Mutations in a minibinder against a Nocardia phosphopantetheine-binding protein

The target is a phosphopantetheine-binding protein from an unclassified Nocardia, or possibly one domain of it.

Target sequence: MYEAQDESVAAAADRWTIEDLRNAAAKALGFATWSLPDDADLFEHGLDSLRMMRLAGALRAGGYDVPLRVLAETPTLAAWFEIIRESGEQR

Starting binder sequence: SKKEEKEIQLELLEKFLDYAISNIRGKPSEELLDIPIRYYNEYVDDIDEDVRKLIKKLIELIKEGNPDGADEALDIIDEIYDKIKKEQ

Folding the sequences together gives this model.
Amino acid sequence: MYEAQDESVAAAADRWTIEDLRNAAAKALGFATWSLPDDADLFEHGLDSLRMMRLAGALRAGGYDVPLRVLAETPTLAAWFEIIRESGEQR
Amino acid sequence: SKKEEKEIQLELLEKFLDYAISNIRGKPSEELLDIPIRYYNEYVDDIDEDVRKLIKKLIELIKEGNPDGADEALDIIDEIYDKIKKEQ
């Protein structure tokens, strides 16, 4: 008879949802609310270099160290959220 | 002034970041690289010593044109931003 040890490193209470990402992006772009499709190219909708840096900083504060190259290559919330979901945390 | 130094350094960083992003997105422009280099040379005395060392390394990496250097350049840009941000 034995307990199975589940060693799960879960930060479930602090995980970002797609809405958290939308809110961070809205703040970075100066929108009161988010109304763009998640597959919209953010550089075509007001994202610039410095705003992207600030948004990357917000992601790190949430525990997600997503590389800047990745953010710039596919500058959409859908792509960024997929990376956040897969990684969970970044160094 | 310290406020002017931070503003100069942020403008310079944005210009380097503009180049890095255009390069990643397949639209590199030598004019976008030339702009931050000229800005750096004009304002070098207004840039903190630690930031200057990182900018010099950044310029060398970009001028070498090594494909693997783009990721290192972005890491350096990120480090510069953190230093500038913490001086508020």

All structures and changes in binding described here come from computation, not from measurement.

Step 1. L74K with Y81Q is predicted to be strongly unfavorable for binding. In the starting design, both residues sit on binder helix 4, where L74 rests against target L68 and R69, and Y81 against target M53. The variant cannot be placed reliably on the target. Polar side chains probably suit these greasy contacts poorly, though either mutation could be responsible. The starting sequence remains the working design.

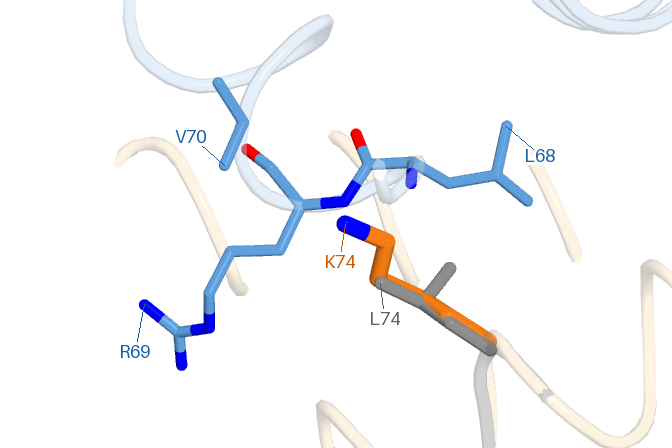
L74K laid onto the earlier pose near target L68, R69 and V70, with the old side chain gray, the new one orange and target residues blue. Here and below, any dashes link polar atoms that lie close in one sampled model; the description keeps to bonds found in a majority of the models.

Step 2. My expectation is that A70E with L74R weakens binding. On binder helix 4, A70 only grazes target R69, while L74 lies against both that residue and target L68. With the mutations, no dependable binding mode emerges. An arginine at 74 would bring positive charge beside target R69 and give up a nonpolar contact, which may explain the loss. Neither mutation is kept.

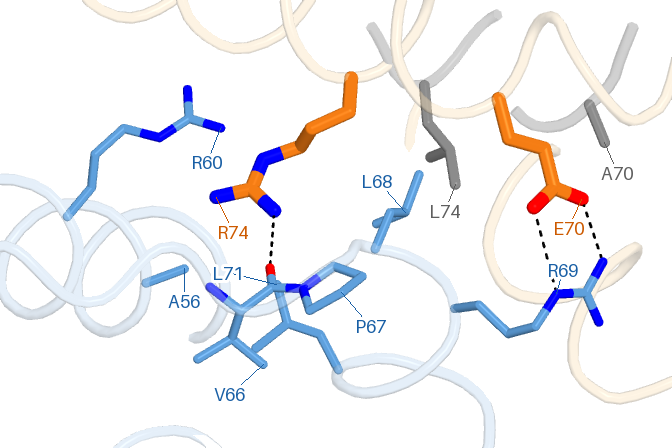
L74R and A70E, with target residues including R60, P67, L68 and R69.

Step 3. The L32F and D71R variant's modelled grip is about as tight as before. Binder position 32, on helix 2, makes no lasting target contact in either form. On helix 4, D71 forms a salt bridge with target R69, whereas R71 pairs with target E73 and binder D75 takes over the bridge to R69. The exchange appears roughly even, and the working design stays as it is.

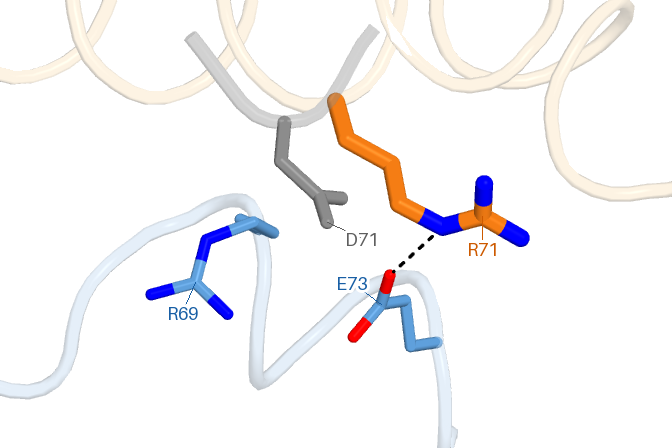
D71R beside target R69 and E73, with the old binder laid onto the new pose.

Step 4. For E14D with L74V, the computed effect on binding is highly unfavorable. E14, on binder helix 1, leans on target L50 and sits near the like charge of target D48. Aspartate keeps that charge with less reach, and valine shortens the side chain facing target L68 and R69. Lost packing is a plausible cause, but there is no trustworthy complex to inspect. Both are dropped.

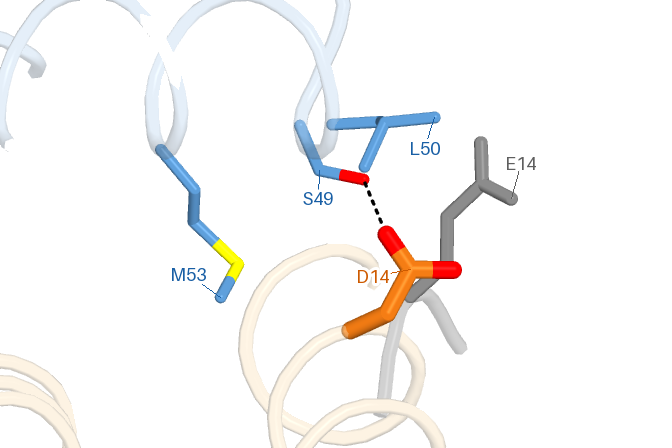
E14D with target S49, L50 and M53.

Step 5. I expect D18Q with I35L to strengthen binding greatly. On binder helix 1, D18 hydrogen-bonds to target S49, which Q18 only brushes; position 35, on helix 2, has no steady contact before or after. The binder shifts, so that its E14 now hydrogen-bonds to target S49 and its L13 meets target M53. Binder L74 leaves target L68, and binder D78 loses its salt bridge to target R60. The new seating of helix 1 may account for the gain, but neither mutation can be credited alone. Both enter the working design.

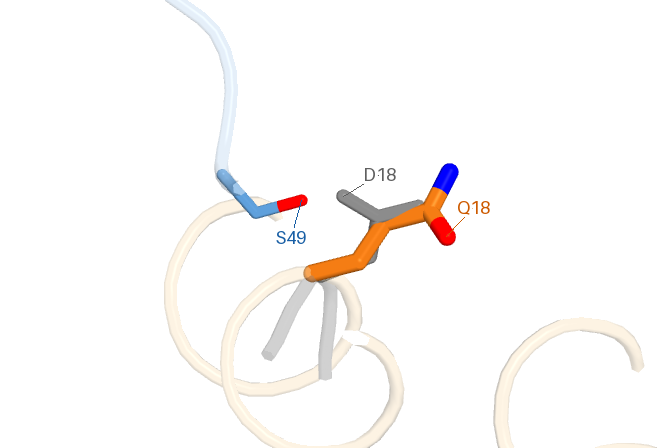
D18Q next to target S49.

Step 6. With L17P and D78G, the predicted grip is far looser. Binder L17, on helix 1, lies against target S49 and M53. Binder D78, on helix 4, touches target P67 and hydrogen-bonds to the backbone of target L68 and R69. Proline and glycine would remove much of this, and both tend to destabilize helices, which may be why the variant finds no clear placement. It is set aside.

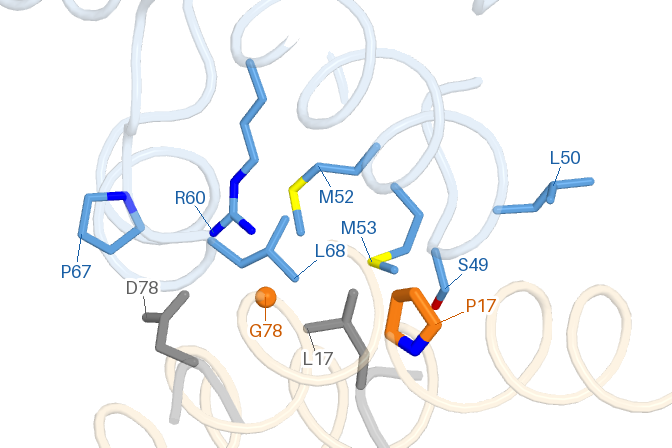
L17P and D78G, with target residues including S49, M53, P67 and L68.

Step 7. L17K with L74I is computed to be very unfavorable for binding. Lysine would put a charge where binder L17 covers target M53. Isoleucine stays nonpolar but branches near the backbone, and may fit less well where binder L74 now meets target R69, A72 and E73. The modelled complex is too uncertain to check either idea, and the working design is unchanged.

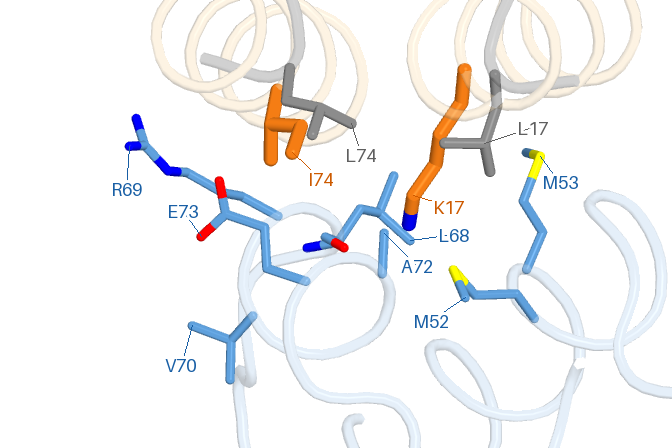
L74I and L17K laid onto the earlier pose, near target M52, M53, L68, R69, A72 and E73.

Step 8. My prediction is that E14M with R25H weakens binding severely. On binder helix 1, E14 hydrogen-bonds to target S49 and lies along L50 and M53, while binder R25 pairs with target D41 and rests on F43. Methionine is a poor hydrogen-bond partner, and histidine is shorter than arginine and mostly uncharged, so both polar links are probably at risk. No reliable pose results, and the pair is discarded.

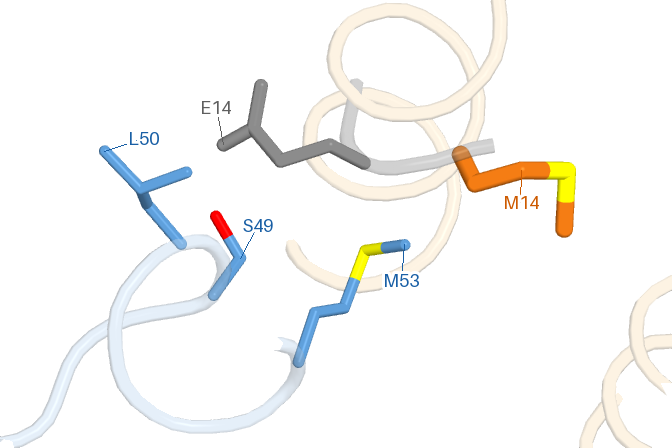
E14M laid onto the earlier pose beside target S49, L50 and M53.

Step 9. The L13F and P28I variant's hold is expected to be much looser. L13, on binder helix 1, touches target M53, while P28 sits in a binder loop without lasting target contact. The variant has no well-defined position on the target. The ring might crowd the methionine, or the loop might need proline's rigidity; the contacts do not settle it. Neither is carried forward.

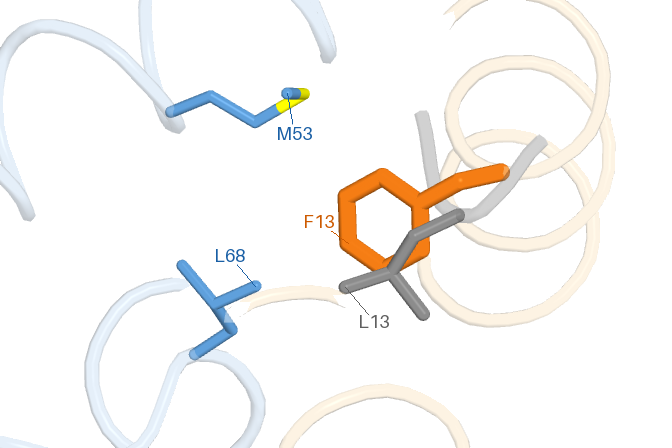
L13F with target M53 and L68.

Step 10. For L13E with R25E, the predicted effect on binding is sharply unfavorable. One glutamate replaces the binder's nonpolar contact with target M53, and the other turns the salt bridge to target D41 into a likely repulsion. Either mismatch could explain why no credible complex forms in the model. The working design keeps L13 and R25.

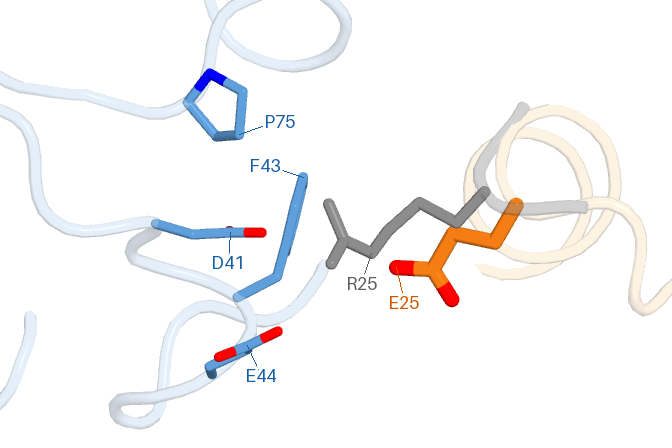
R25E laid onto the earlier pose near target D41, F43, E44 and P75.

Step 11. I expect L10V with D78I to weaken binding greatly. L10, on binder helix 1, hardly reaches target M53, whereas binder D78 hydrogen-bonds to the backbone of target L68 and R69. An isoleucine side chain cannot make those bonds, so D78I is the likelier cause, although it is not isolated. The variant's placement is uncertain, and it is dropped.

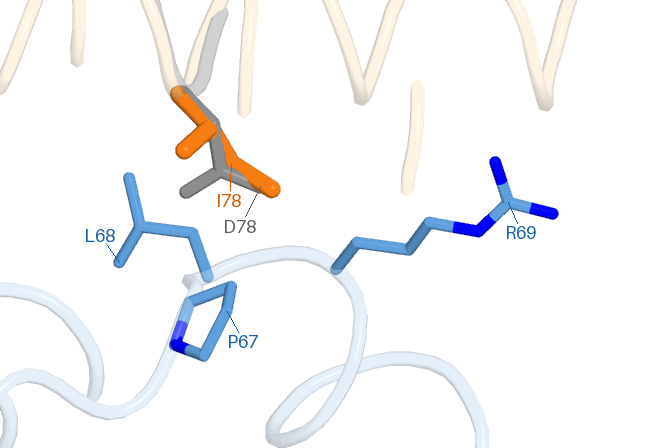
D78I laid onto the earlier pose beside target P67, L68 and R69.

Step 12. The L13I and D82T variant's computed grip is looser than before. Binder I13 still touches target M53. On binder helix 4, T82 barely reaches target R60, with which D82 forms a salt bridge. Binder D78 picks up that bridge but gives up target P67 and the backbone of R69, and binder Y81 leaves target A56. The cost may lie in this rearrangement or in isoleucine's shape. Neither mutation is kept.

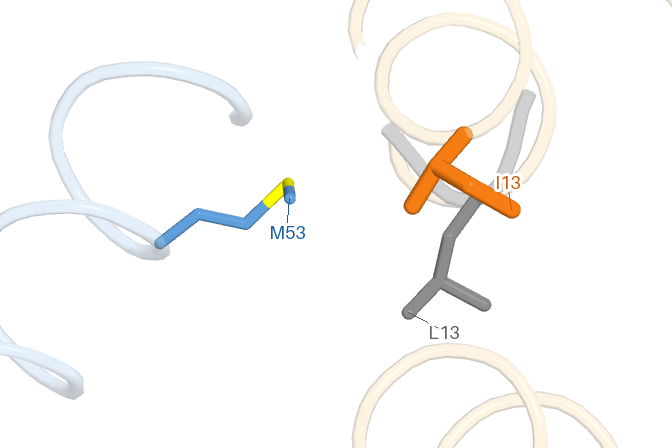
L13I against target M53.

Step 13. L74F with K85L is predicted to be favorable for binding. On binder helix 4, F74 reaches target L68, keeps R69 and A72, and leaves E73; binder L85 largely gives up the lysine's contact with target R60. Binder D78 now pairs with that arginine, and binder Y81 gains target G57 and a hydrogen bond to the backbone of M53. In exchange, target R69 loses its polar links to binder D75 and D78, and target L68 parts from binder Y81. The phenyl ring plausibly fills the nonpolar patch better, though K85L may contribute. Both join the working design.

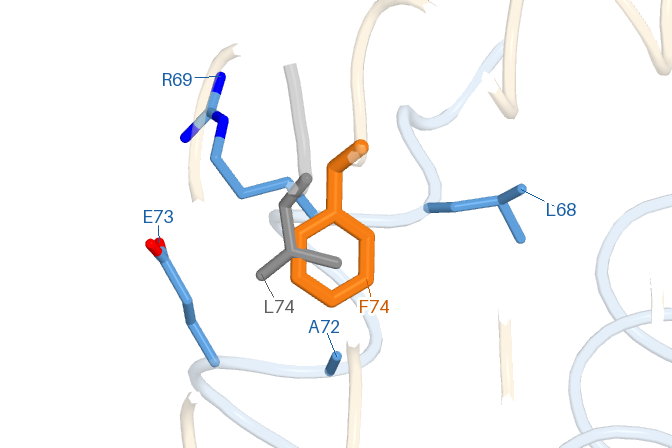
L74F among target L68, R69, A72 and E73.

Step 14. My expectation is that E14A with I24Y weakens binding substantially. Binder A14 hydrogen-bonds to target S49 through its backbone and keeps L50, but no longer reaches M53. Further along binder helix 1, Y24 retains target E73 and loses A72. Binder L17 and F74 both come away from target L68, although binder Y81 regains it. Poorer packing across the site seems the likely cause, and the pair is rejected.

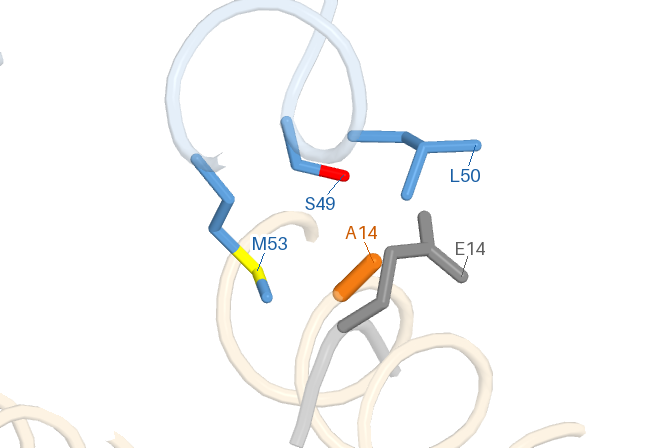
E14A with target S49, L50 and M53.

Step 15. With E14R and F74L, the predicted grip is about the same as before. Binder R14 keeps the hydrogen bond to target S49 and the contacts with L50 and M53, suggesting that length and a polar tip matter more here than the sign of the charge. Binder L74 loses target L68 and A72, while binder D75 regains its bridge to target R69. Gains and losses may cancel. The working design retains E14 and F74.

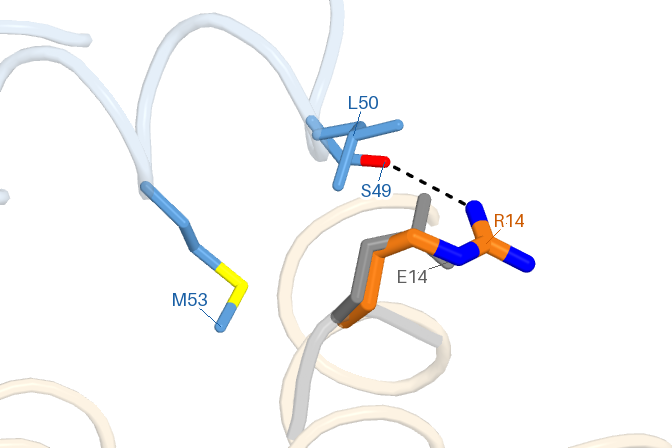
E14R beside target S49, L50 and M53.

Step 16. For L13Y with R25I, the modelled effect on binding is strongly unfavorable. Isoleucine cannot replace the salt bridge from binder R25 to target D41, and tyrosine adds bulk where binder L13 meets target M53. Either could underlie the lack of a dependable pose, and both are left behind.

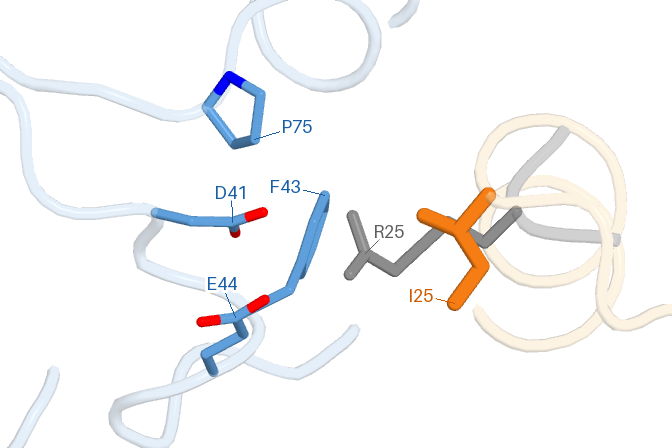
R25I with target D41, F43, E44 and P75.

Step 17. I expect D71R with E87S to leave binding essentially unchanged. Binder D71 now sits near the like charge of target E73, and arginine turns this into a salt bridge while still touching target R69. Position 87, on binder helix 4, has no steady contact either way. Binder L10 and I24 lose target M53 and A72 respectively, perhaps offsetting the new bridge. The mutations are not adopted.

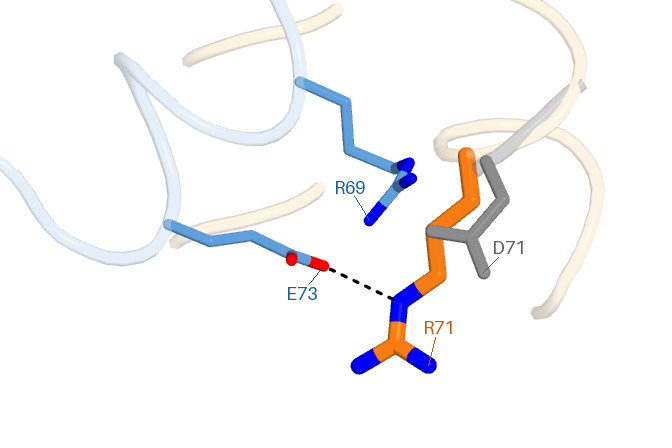
D71R with target R69 and E73.

Step 18. The L13F and F74L variant's computed hold is far looser. Binder F13 still touches target M53, but binder E14 no longer does. Binder L74 keeps only target R69, and binder L17 loses target L68. Since F74L is tolerated in step 15, suspicion falls on the ring at 13, unless E14R compensates in that variant. Neither mutation is kept.

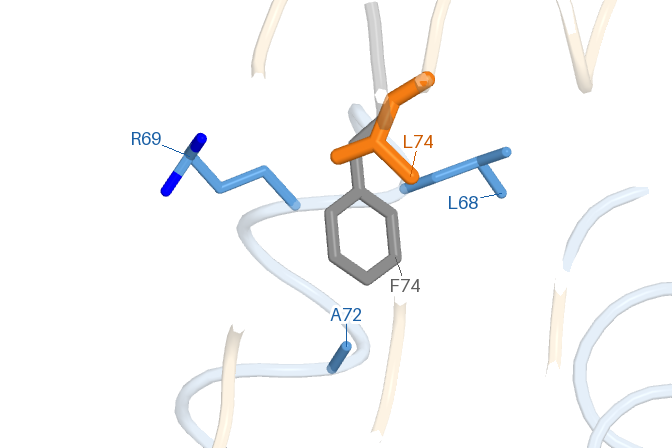
F74L near target L68, R69 and A72.

The best design is the working design from step 13, carrying D18Q, I35L, L74F and K85L. It is predicted to bind far better than the start, and its interface is modelled with confidence.

Final binder sequence: SKKEEKEIQLELLEKFLQYAISNIRGKPSEELLDLPIRYYNEYVDDIDEDVRKLIKKLIELIKEGNPDGADEAFDIIDEIYDKILKEQ

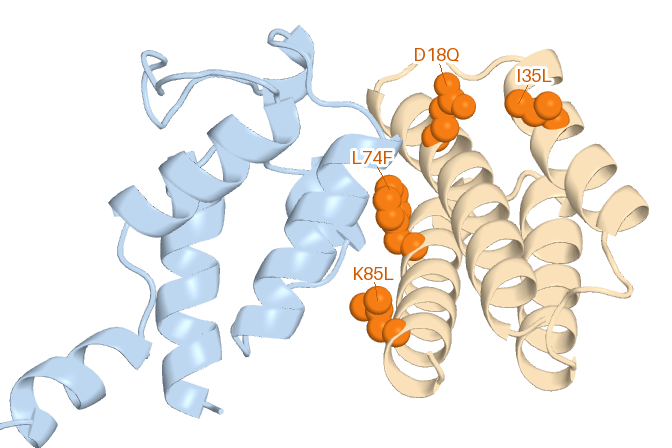
The whole final complex, with the target pale blue, the binder pale orange and side chains that differ from the start as orange spheres.

The predictions favor a binder that covers the target's nonpolar residues with helices 1 and 4 and pairs with the charges nearby. Because mutations come in pairs, the preference at any one position is an inference. On binder helix 1, leucines at 13 and 17 suit target M53, with L17 also reaching target M52 and L68. Binder I21, never varied, covers target F43 and M52, and binder I24 meets target A72 and E73. Position 14 appears to need a long side chain that can hydrogen-bond to target S49, such as glutamate or arginine, and position 25 an arginine for target D41 and F43. Binder Q18 and L35 are favored together despite little direct contact.

On binder helix 4, the predictions favor phenylalanine at 74, introduced alongside L85, against target L68, R69 and A72. They also favor tyrosine at 81 across target M53, A56 and G57, and aspartates at 78 and 82 for target R60, with D78 also bonding to the backbone of target L68. Binder position 71 accepts either charge. The changes to avoid are those found in variants with weaker predicted binding: replacing L13, even with another nonpolar residue; proline or lysine at 17; short or nonpolar residues at 14; tyrosine at 24; positive or beta-branched residues at 74; and giving up R25, D78, Y81 or D82.